# Tuning a minibinder against a Receiver domain-containing protein

The target is Cyclic-phosphate processing Receiver domain-containing protein.

Target sequence: MLCIGRIFKLERESKMNVYMDDQRSCPFGYVSATTVECALQMVRNYDVNILSLDFNMGWRAKNGLDFVEAFCTEGLYVNEIHLHTNDVIGMHKMKQRMDKGKEEGEINPHLVVKYVGS

Starting binder sequence: NLITSSPADARRKMAFNKELMDARLERFKERVAKAKSKEEILALKKRYEKIVDKNKAVVDKLDSKEVKDNFEDLQKDFNKKMDITIKEALA

This is the structural model for those sequences.
Amino acid sequence: MLCIGRIFKLERESKMNVYMDDQRSCPFGYVSATTVECALQMVRNYDVNILSLDFNMGWRAKNGLDFVEAFCTEGLYVNEIHLHTNDVIGMHKMKQRMDKGKEEGEINPHLVVKYVGS
Amino acid sequence: NLITSSPADARRKMAFNKELMDARLERFKERVAKAKSKEEILALKKRYEKIVDKNKAVVDKLDSKEVKDNFEDLQKDFNKKMDITIKEALA
Repeated sequence: MLCIGRIFKLERESKMNVYMDDQRSCPFGYVSATTVECALQMVRNYDVNILSLDFNMGWRAKNGLDFVEAFCTEGLYVNEIHLHTNDVIGMHKMKQRMDKGKEEGEINPHLVVKYVGS
Repeated sequence: NLITSSPADARRKMAFNKELMDARLERFKERVAKAKSKEEILALKKRYEKIVDKNKAVVDKLDSKEVKDNFEDLQKDFNKKMDITIKEALA
């Protein structure tokens, strides 16, 4: 799969940063995940430092809230989450779900979540 | 195998798992302290067991025996500490 092939190249050198977005070019130092499932595979299988999330991932595709739901229910771990979406409603729903996950002990209550915009 | 293969990567993953498990226990203790009945405390125990079981299912798919064995130890320790917390709360 495309996202996994790029991970092999970076694995030996540094901790991985992941940029989940279906359209925008990922920043320097990030590995691109163009789907929710690709981002989930990366977080499940690799030591992810910064995970930057969009909300809108394309028509009829799983979105950022779907990612966060799986992230919480599976007890996944990253050092820090950035929300880079401009969708204020989607951003709020993702933040609320993670806050619930922290409160209920699904995920680390000390997880840093930052709003960074697009 | 796409999971980290170095000893340092395994140690980092195990440290992350321990940090999360310690945070869960802290949260569990806080919720038990606020619980208003024995039934609520027992429901909290079942809920946290389920949370850890879902996390274990993801860990069990990793290709590192060391990380998997470590998680089993963390889970046993977590379950023991939940039982201690409940016993103290119901005393």

All the structures and binding outcomes described here are computed predictions, and none has been measured in an experiment.

## The helices facing target Tyr77 and Gly105

The first variant pairs Phe16Lys with Arg27Asn in the binder's first helix, and the modelled interface improves greatly. Phe16 lies against target Asp47 and Tyr77, whereas lysine keeps the Tyr77 contact and adds a hydrogen bond to target Asn79. Arg27 rests on target Glu103, while the shorter asparagine bonds to the backbone of target Gly105. Both mutations trade some packing for polar contact, but neither can be credited alone. This variant becomes the current lead.

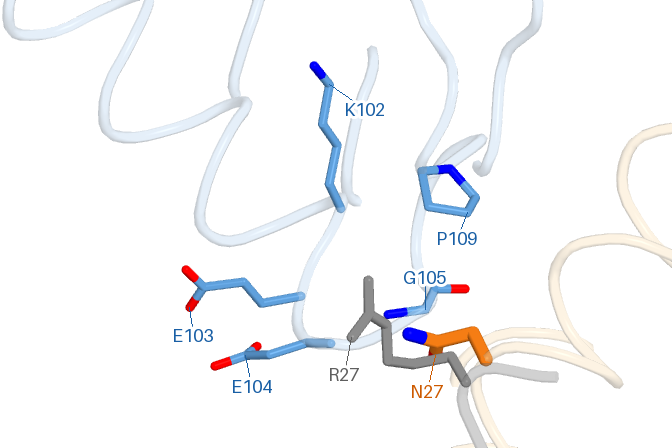
Arg27Asn, with the old side chain in gray, the new one in orange and target residues, including Glu103 and Gly105, in blue. Here and below, any dashes link polar atoms that lie close in one sampled model; the description keeps to bonds found in a majority of the models.

With Tyr48Phe, in the second helix, the design comes out ahead in the prediction. The tyrosine sits against target Gly105, but without its hydroxyl the ring only grazes target Glu104. The gains appear elsewhere: binder Lys13 bonds to the backbone of target Tyr46, binder Glu19 bonds to target Asn108, and binder Asn55 meets target Glu74. Perhaps the smaller side chain lets the helices settle more comfortably. The mutation is kept.

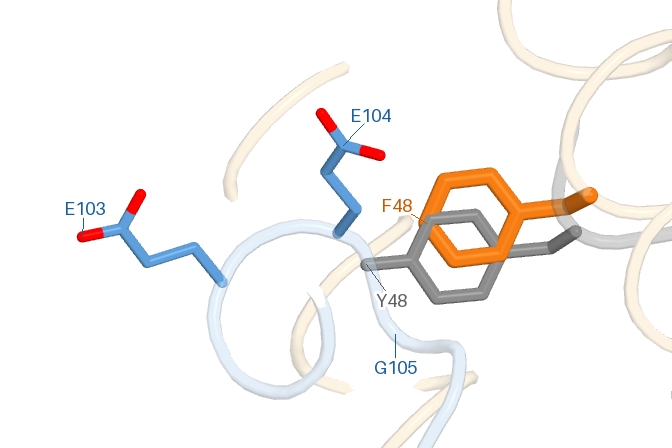
Tyr48Phe beside target Glu103, Glu104 and Gly105.

Asn1His, at the binder's amino terminus, and Leu20Phe, in the first helix, together make the modelled interaction much weaker. Asn1 only brushes target Ile7, and histidine finds no stable partner. Leu20 fits against target Gly75 and Ile107, and phenylalanine reaches Tyr77 and Asn108 as well. Although other contacts form too, binder Lys13 and Glu19 lose their new hydrogen bonds, and binder Arg24 stops packing against target Gly105. The ring may crowd its neighbours, though its effect is not isolated. Both mutations are dropped.

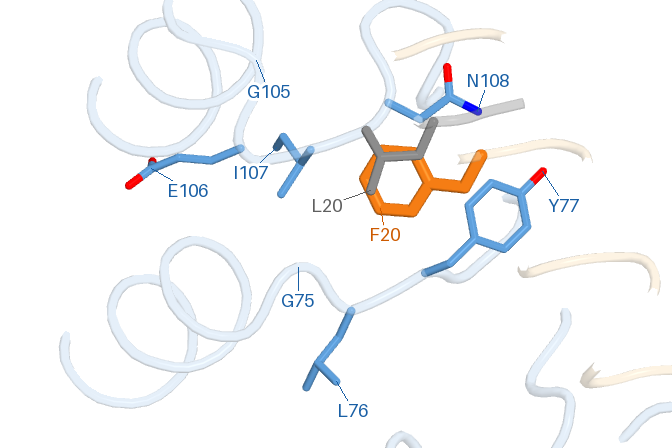
Leu20Phe among target Gly75, Tyr77, Ile107 and Asn108.

Arg24Glu, a turn further along the first helix, falls far behind the current lead in the prediction. The arginine lies against target Gly105 and hydrogen-bonds to the backbone of Gly105 and Glu106. With glutamate, the binder cannot be placed reliably on the target. A carboxylate cannot donate hydrogen bonds to backbone carbonyls as a guanidinium does, which probably contributes. Arg24 stays.

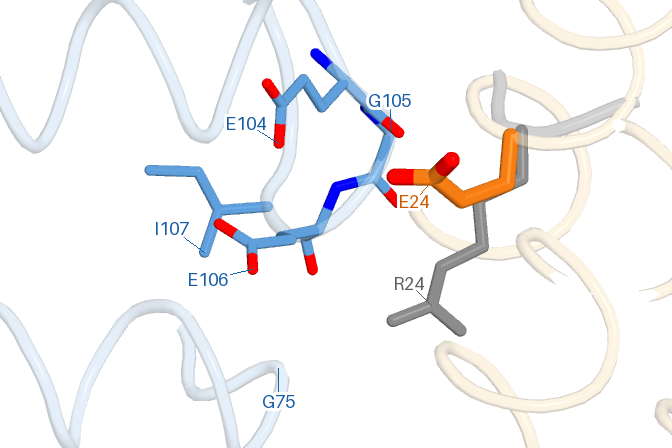
Arg24Glu, laid onto the earlier design's pose, near target Glu104, Gly105 and Glu106.

## Around target Glu106 and out to the interface edges

Lys54Arg changes the second helix, and the modelled interaction gets stronger. Lysine hardly reaches target Thr73 and Glu74. Arginine lies along Thr73, bonds to its backbone and forms a salt bridge with target Glu106. Since the charge is unchanged, the benefit likely comes from the longer reach and broad guanidinium group, which can serve separate partners at once. Arg54 joins the current lead.

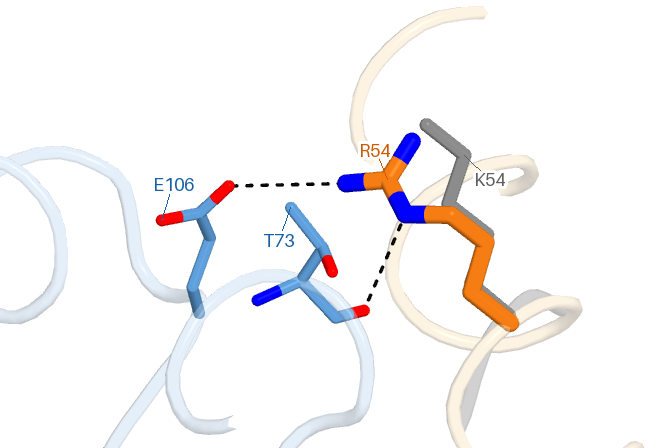
Lys54Arg with target Thr73 and Glu106.

Ile51Met, one turn earlier, leaves the prediction essentially level. Both side chains cover target Gly105 and Glu106, so this spot seems to accept either a branched or a flexible hydrophobic group. The current lead keeps Ile51.

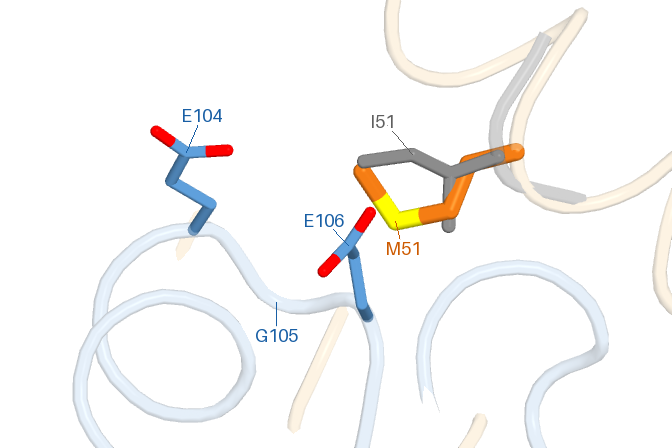
Ile51Met next to target Glu104, Gly105 and Glu106.

The Arg24Ile variant is far inferior by the score. It yields no trustworthy bound arrangement to compare with arginine's hold on the backbone of target Gly105 and Glu106. Because isoleucine is neutral, charge repulsion cannot explain both this result and the glutamate one. Losing a long, positive hydrogen-bond donor is the more plausible common cause, and the mutation is discarded.

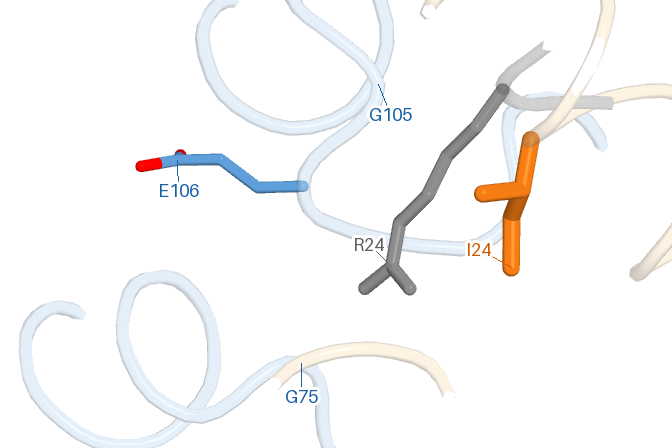
Arg24Ile with target Gly75, Gly105 and Glu106.

When Ser6Arg in the amino-terminal loop is combined with Arg31Asn late in the first helix, the modelled interface deteriorates sharply. Ser6 makes glancing contact with target Arg12, and its replacement engages nothing steadily. Arg31 bonds to the backbone of target Glu103, a link that asparagine loses. The binder shifts, giving up contacts that include its Lys13 bond to target Tyr46. Positive charge near target Arg12 or the shorter reach at binder position 31 could be responsible. Neither mutation is kept.

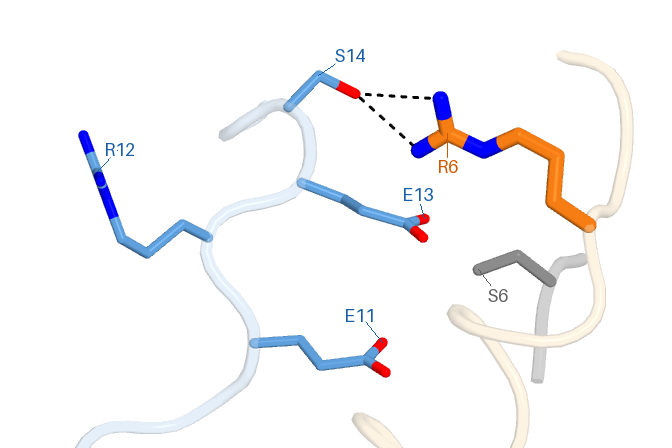
Ser6Arg near target Glu11, Arg12, Glu13 and Ser14.

Arg24His makes the modelled interaction much weaker. Histidine still bonds to the backbone of target Gly105, but lacks arginine's packing there and its bond to target Glu106. The binder moves, so that its Ile3 and Lys13 lose contacts with target Tyr46 and its Asn27 loses a bond to target Glu103. Merely being able to donate a hydrogen bond appears insufficient without arginine's length, shape or charge. Arg24 is retained.

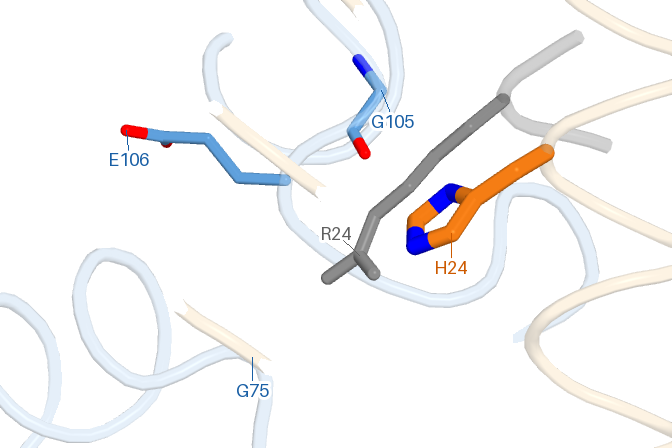
Arg24His alongside target Gly75, Gly105 and Glu106.

Arg31His with Ile51Arg, a mutation in each helix, comes out far behind in the prediction. In the current lead, Arg31 reaches the backbone of target Glu103 and Ile51 covers target Gly105 and Glu106. The variant has no dependable placement, so its contacts cannot tell us which mutation does the damage. It is set aside.

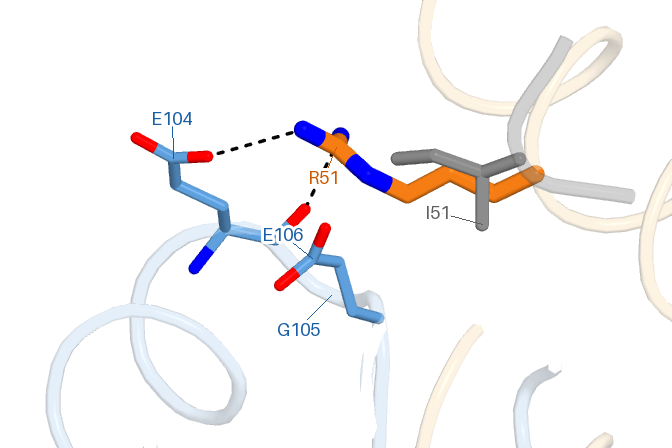
Ile51Arg by target Glu104, Gly105 and Glu106.

## The amino-terminal loop and the surface from target Glu74 to Glu103

Asn1Gln and Ile3Tyr, both in the binder's opening loop, make no appreciable difference by the score. Position 1 stays marginal, skimming target Gly5 before and Ile4 after. Ile3 touches target Ile4, Ile7 and Tyr46, while tyrosine keeps only Ile4. That this costs so little suggests the loop's exact packing is not decisive. The current lead is unchanged.

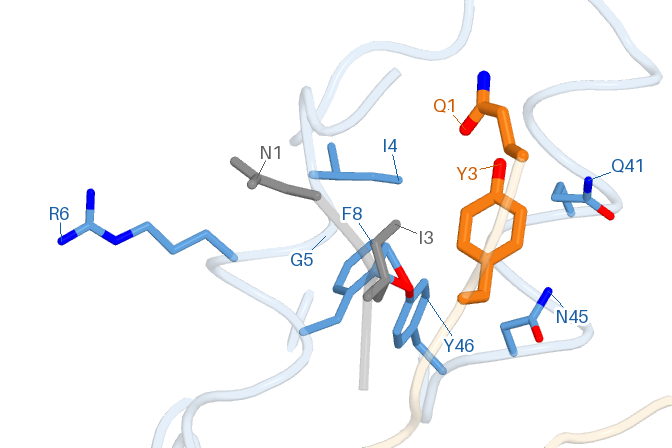
Ile3Tyr and Asn1Gln near target Ile4, Gly5, Asn45 and Tyr46.

With Asn55Leu in the second helix, the modelled interface deteriorates badly. Asparagine nestles against target Glu74 and Gly75 and bonds to the Glu74 backbone. Leucine, similar in size but nonpolar, retains only the packing against Glu74. The binder repositions and, despite some new contacts, loses the salt bridge from its Arg12 to target Asp47 and the contact of its Leu20 with target Ile107. The amide probably helps hold the helices in register with the target, and Asn55 stays.

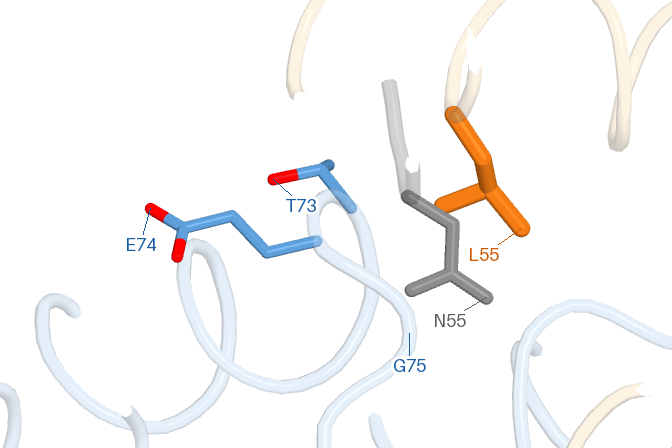
Asn55Leu with target Thr73, Glu74 and Gly75.

Asn27Glu, back on the first helix, is greatly inferior by the score. In the current lead the asparagine bonds to the backbone of target Glu103, whereas glutamate only skirts target Lys102, Glu103 and Gly105. Binder Lys13 also loses its bond to target Tyr46. The likely problem is that a hydrogen-bond donor has become a negative charge beside an acidic stretch of the target. The mutation is not carried forward.

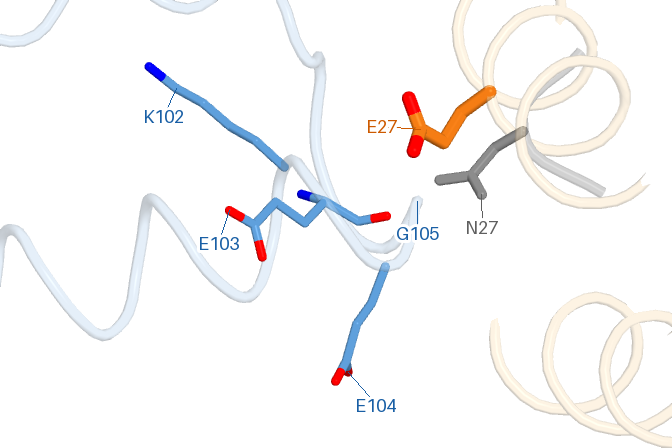
Asn27Glu beside target Lys102, Glu103, Glu104 and Gly105.

## Along the first helix and its preceding loop

Combining Glu19Leu and Leu20Asn makes the modelled interaction far weaker. Glu19 hydrogen-bonds to target Asn108, while leucine there scarcely meets target Asp47. Leu20 packs against target Gly75 and Ile107, while asparagine only brushes Gly75 and Tyr77. The binder slides, and its Arg12 leaves target Asp47 for Tyr46. Lost hydrophobic contact at position 20 is a reasonable suspect, but the pair cannot establish that. Both mutations are rejected.

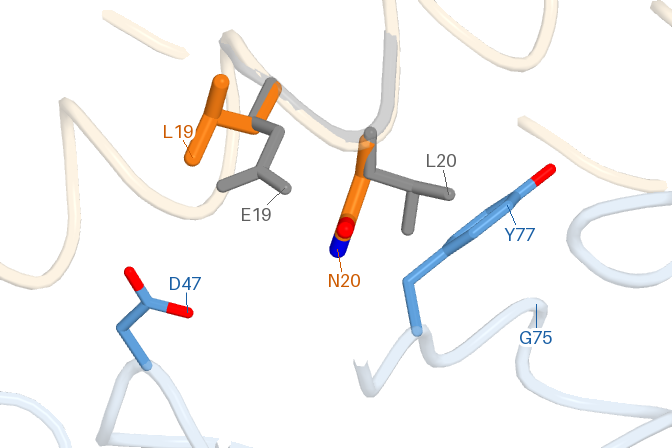
Leu20Asn and Glu19Leu near target Asp47, Gly75 and Tyr77, with the old binder laid onto the new pose.

Arg31Lys is superior to the current lead by the score. Lysine preserves arginine's bond to the backbone of target Glu103 and adds a salt bridge to that residue's side chain, although binder Ile3 parts from target Ile4. The compact ammonium group may be better placed to engage both backbone and carboxylate. This reverses the swap favored at position 54, suggesting that local geometry decides between the basic residues. Lys31 is carried forward.

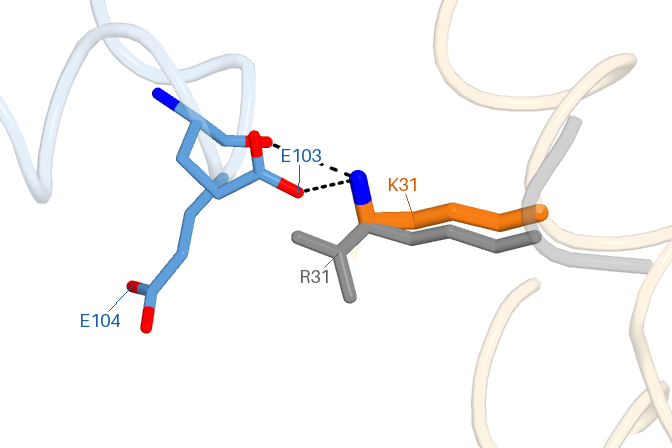
Arg31Lys with target Glu103 and Glu104.

Lys16Leu comes out behind in the prediction. By now the lysine forms a salt bridge with target Asp47, lies against Tyr77 and hydrogen-bonds to Asn79. Leucine keeps just the Tyr77 packing, and nearby binder Lys13 loses its bond to the backbone of target Val43. Phenylalanine, leucine and lysine all meet the tyrosine, so the charged tip seems to be what sets lysine apart. Lys16 remains.

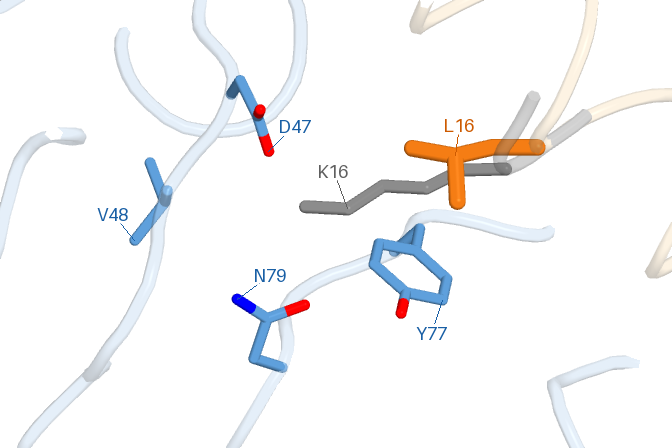
Lys16Leu among target Asp47, Val48, Tyr77 and Asn79.

Ile3Leu together with Glu19Ile leaves the modelled interface about as good as before. Packing between binder Ile3 and target Ile7 gives way to a faint contact with target Tyr46. The hydrogen bond from Glu19, now made to target Tyr77, dwindles to a light touch. Both positions look tolerant, which adds to the suspicion that Leu20Asn drove the earlier paired loss. Neither mutation is adopted.

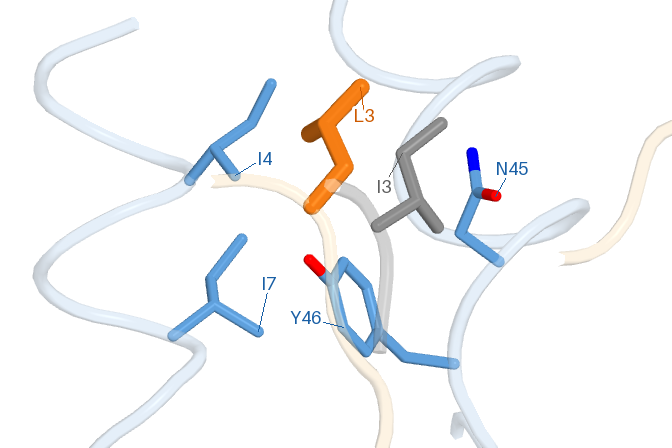
Ile3Leu near target Ile4, Ile7, Asn45 and Tyr46.

## The interface as a whole

The best design carries Phe16Lys, Arg27Asn, Arg31Lys, Tyr48Phe and Lys54Arg. It stands far ahead of the start in the prediction, and its interface is modelled with confidence.

Final binder sequence: NLITSSPADARRKMAKNKELMDARLENFKEKVAKAKSKEEILALKKRFEKIVDRNKAVVDKLDSKEVKDNFEDLQKDFNKKMDITIKEALA

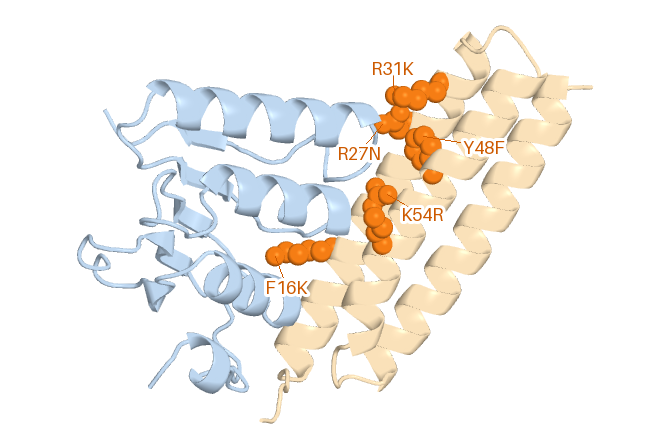
The final complex, with the target in pale blue, the binder in pale orange and side chains that differ from the start as orange spheres.

The predictions favor a binder that offers hydrogen-bond donors to the target's exposed backbone and positive charges to its acidic side chains. Along target Glu103 to Glu106, that means arginine at binder position 24, where every replacement tried does much worse, with a neutral amide at 27 and lysine at 31. On the second helix, Arg54 links target Thr73 and Glu106, while Asn55 holds the backbone of target Glu74. Toward the other end, binder Lys16 spans target Asp47, Tyr77 and Asn79. Binder Arg12 and Lys13 also engage that region, although neither is tested by mutation.

Among the nonpolar positions, the predictions support leucine at 20, on evidence from paired mutations only, isoleucine or methionine at 51, and phenylalanine over tyrosine at 48. Binder positions 1, 3 and 19 appear more forgiving. The changes to avoid are acids at 24 or 27, shorter side chains at 24, and hydrophobic replacements at 16 or 55 that keep some packing but give up the polar bonds.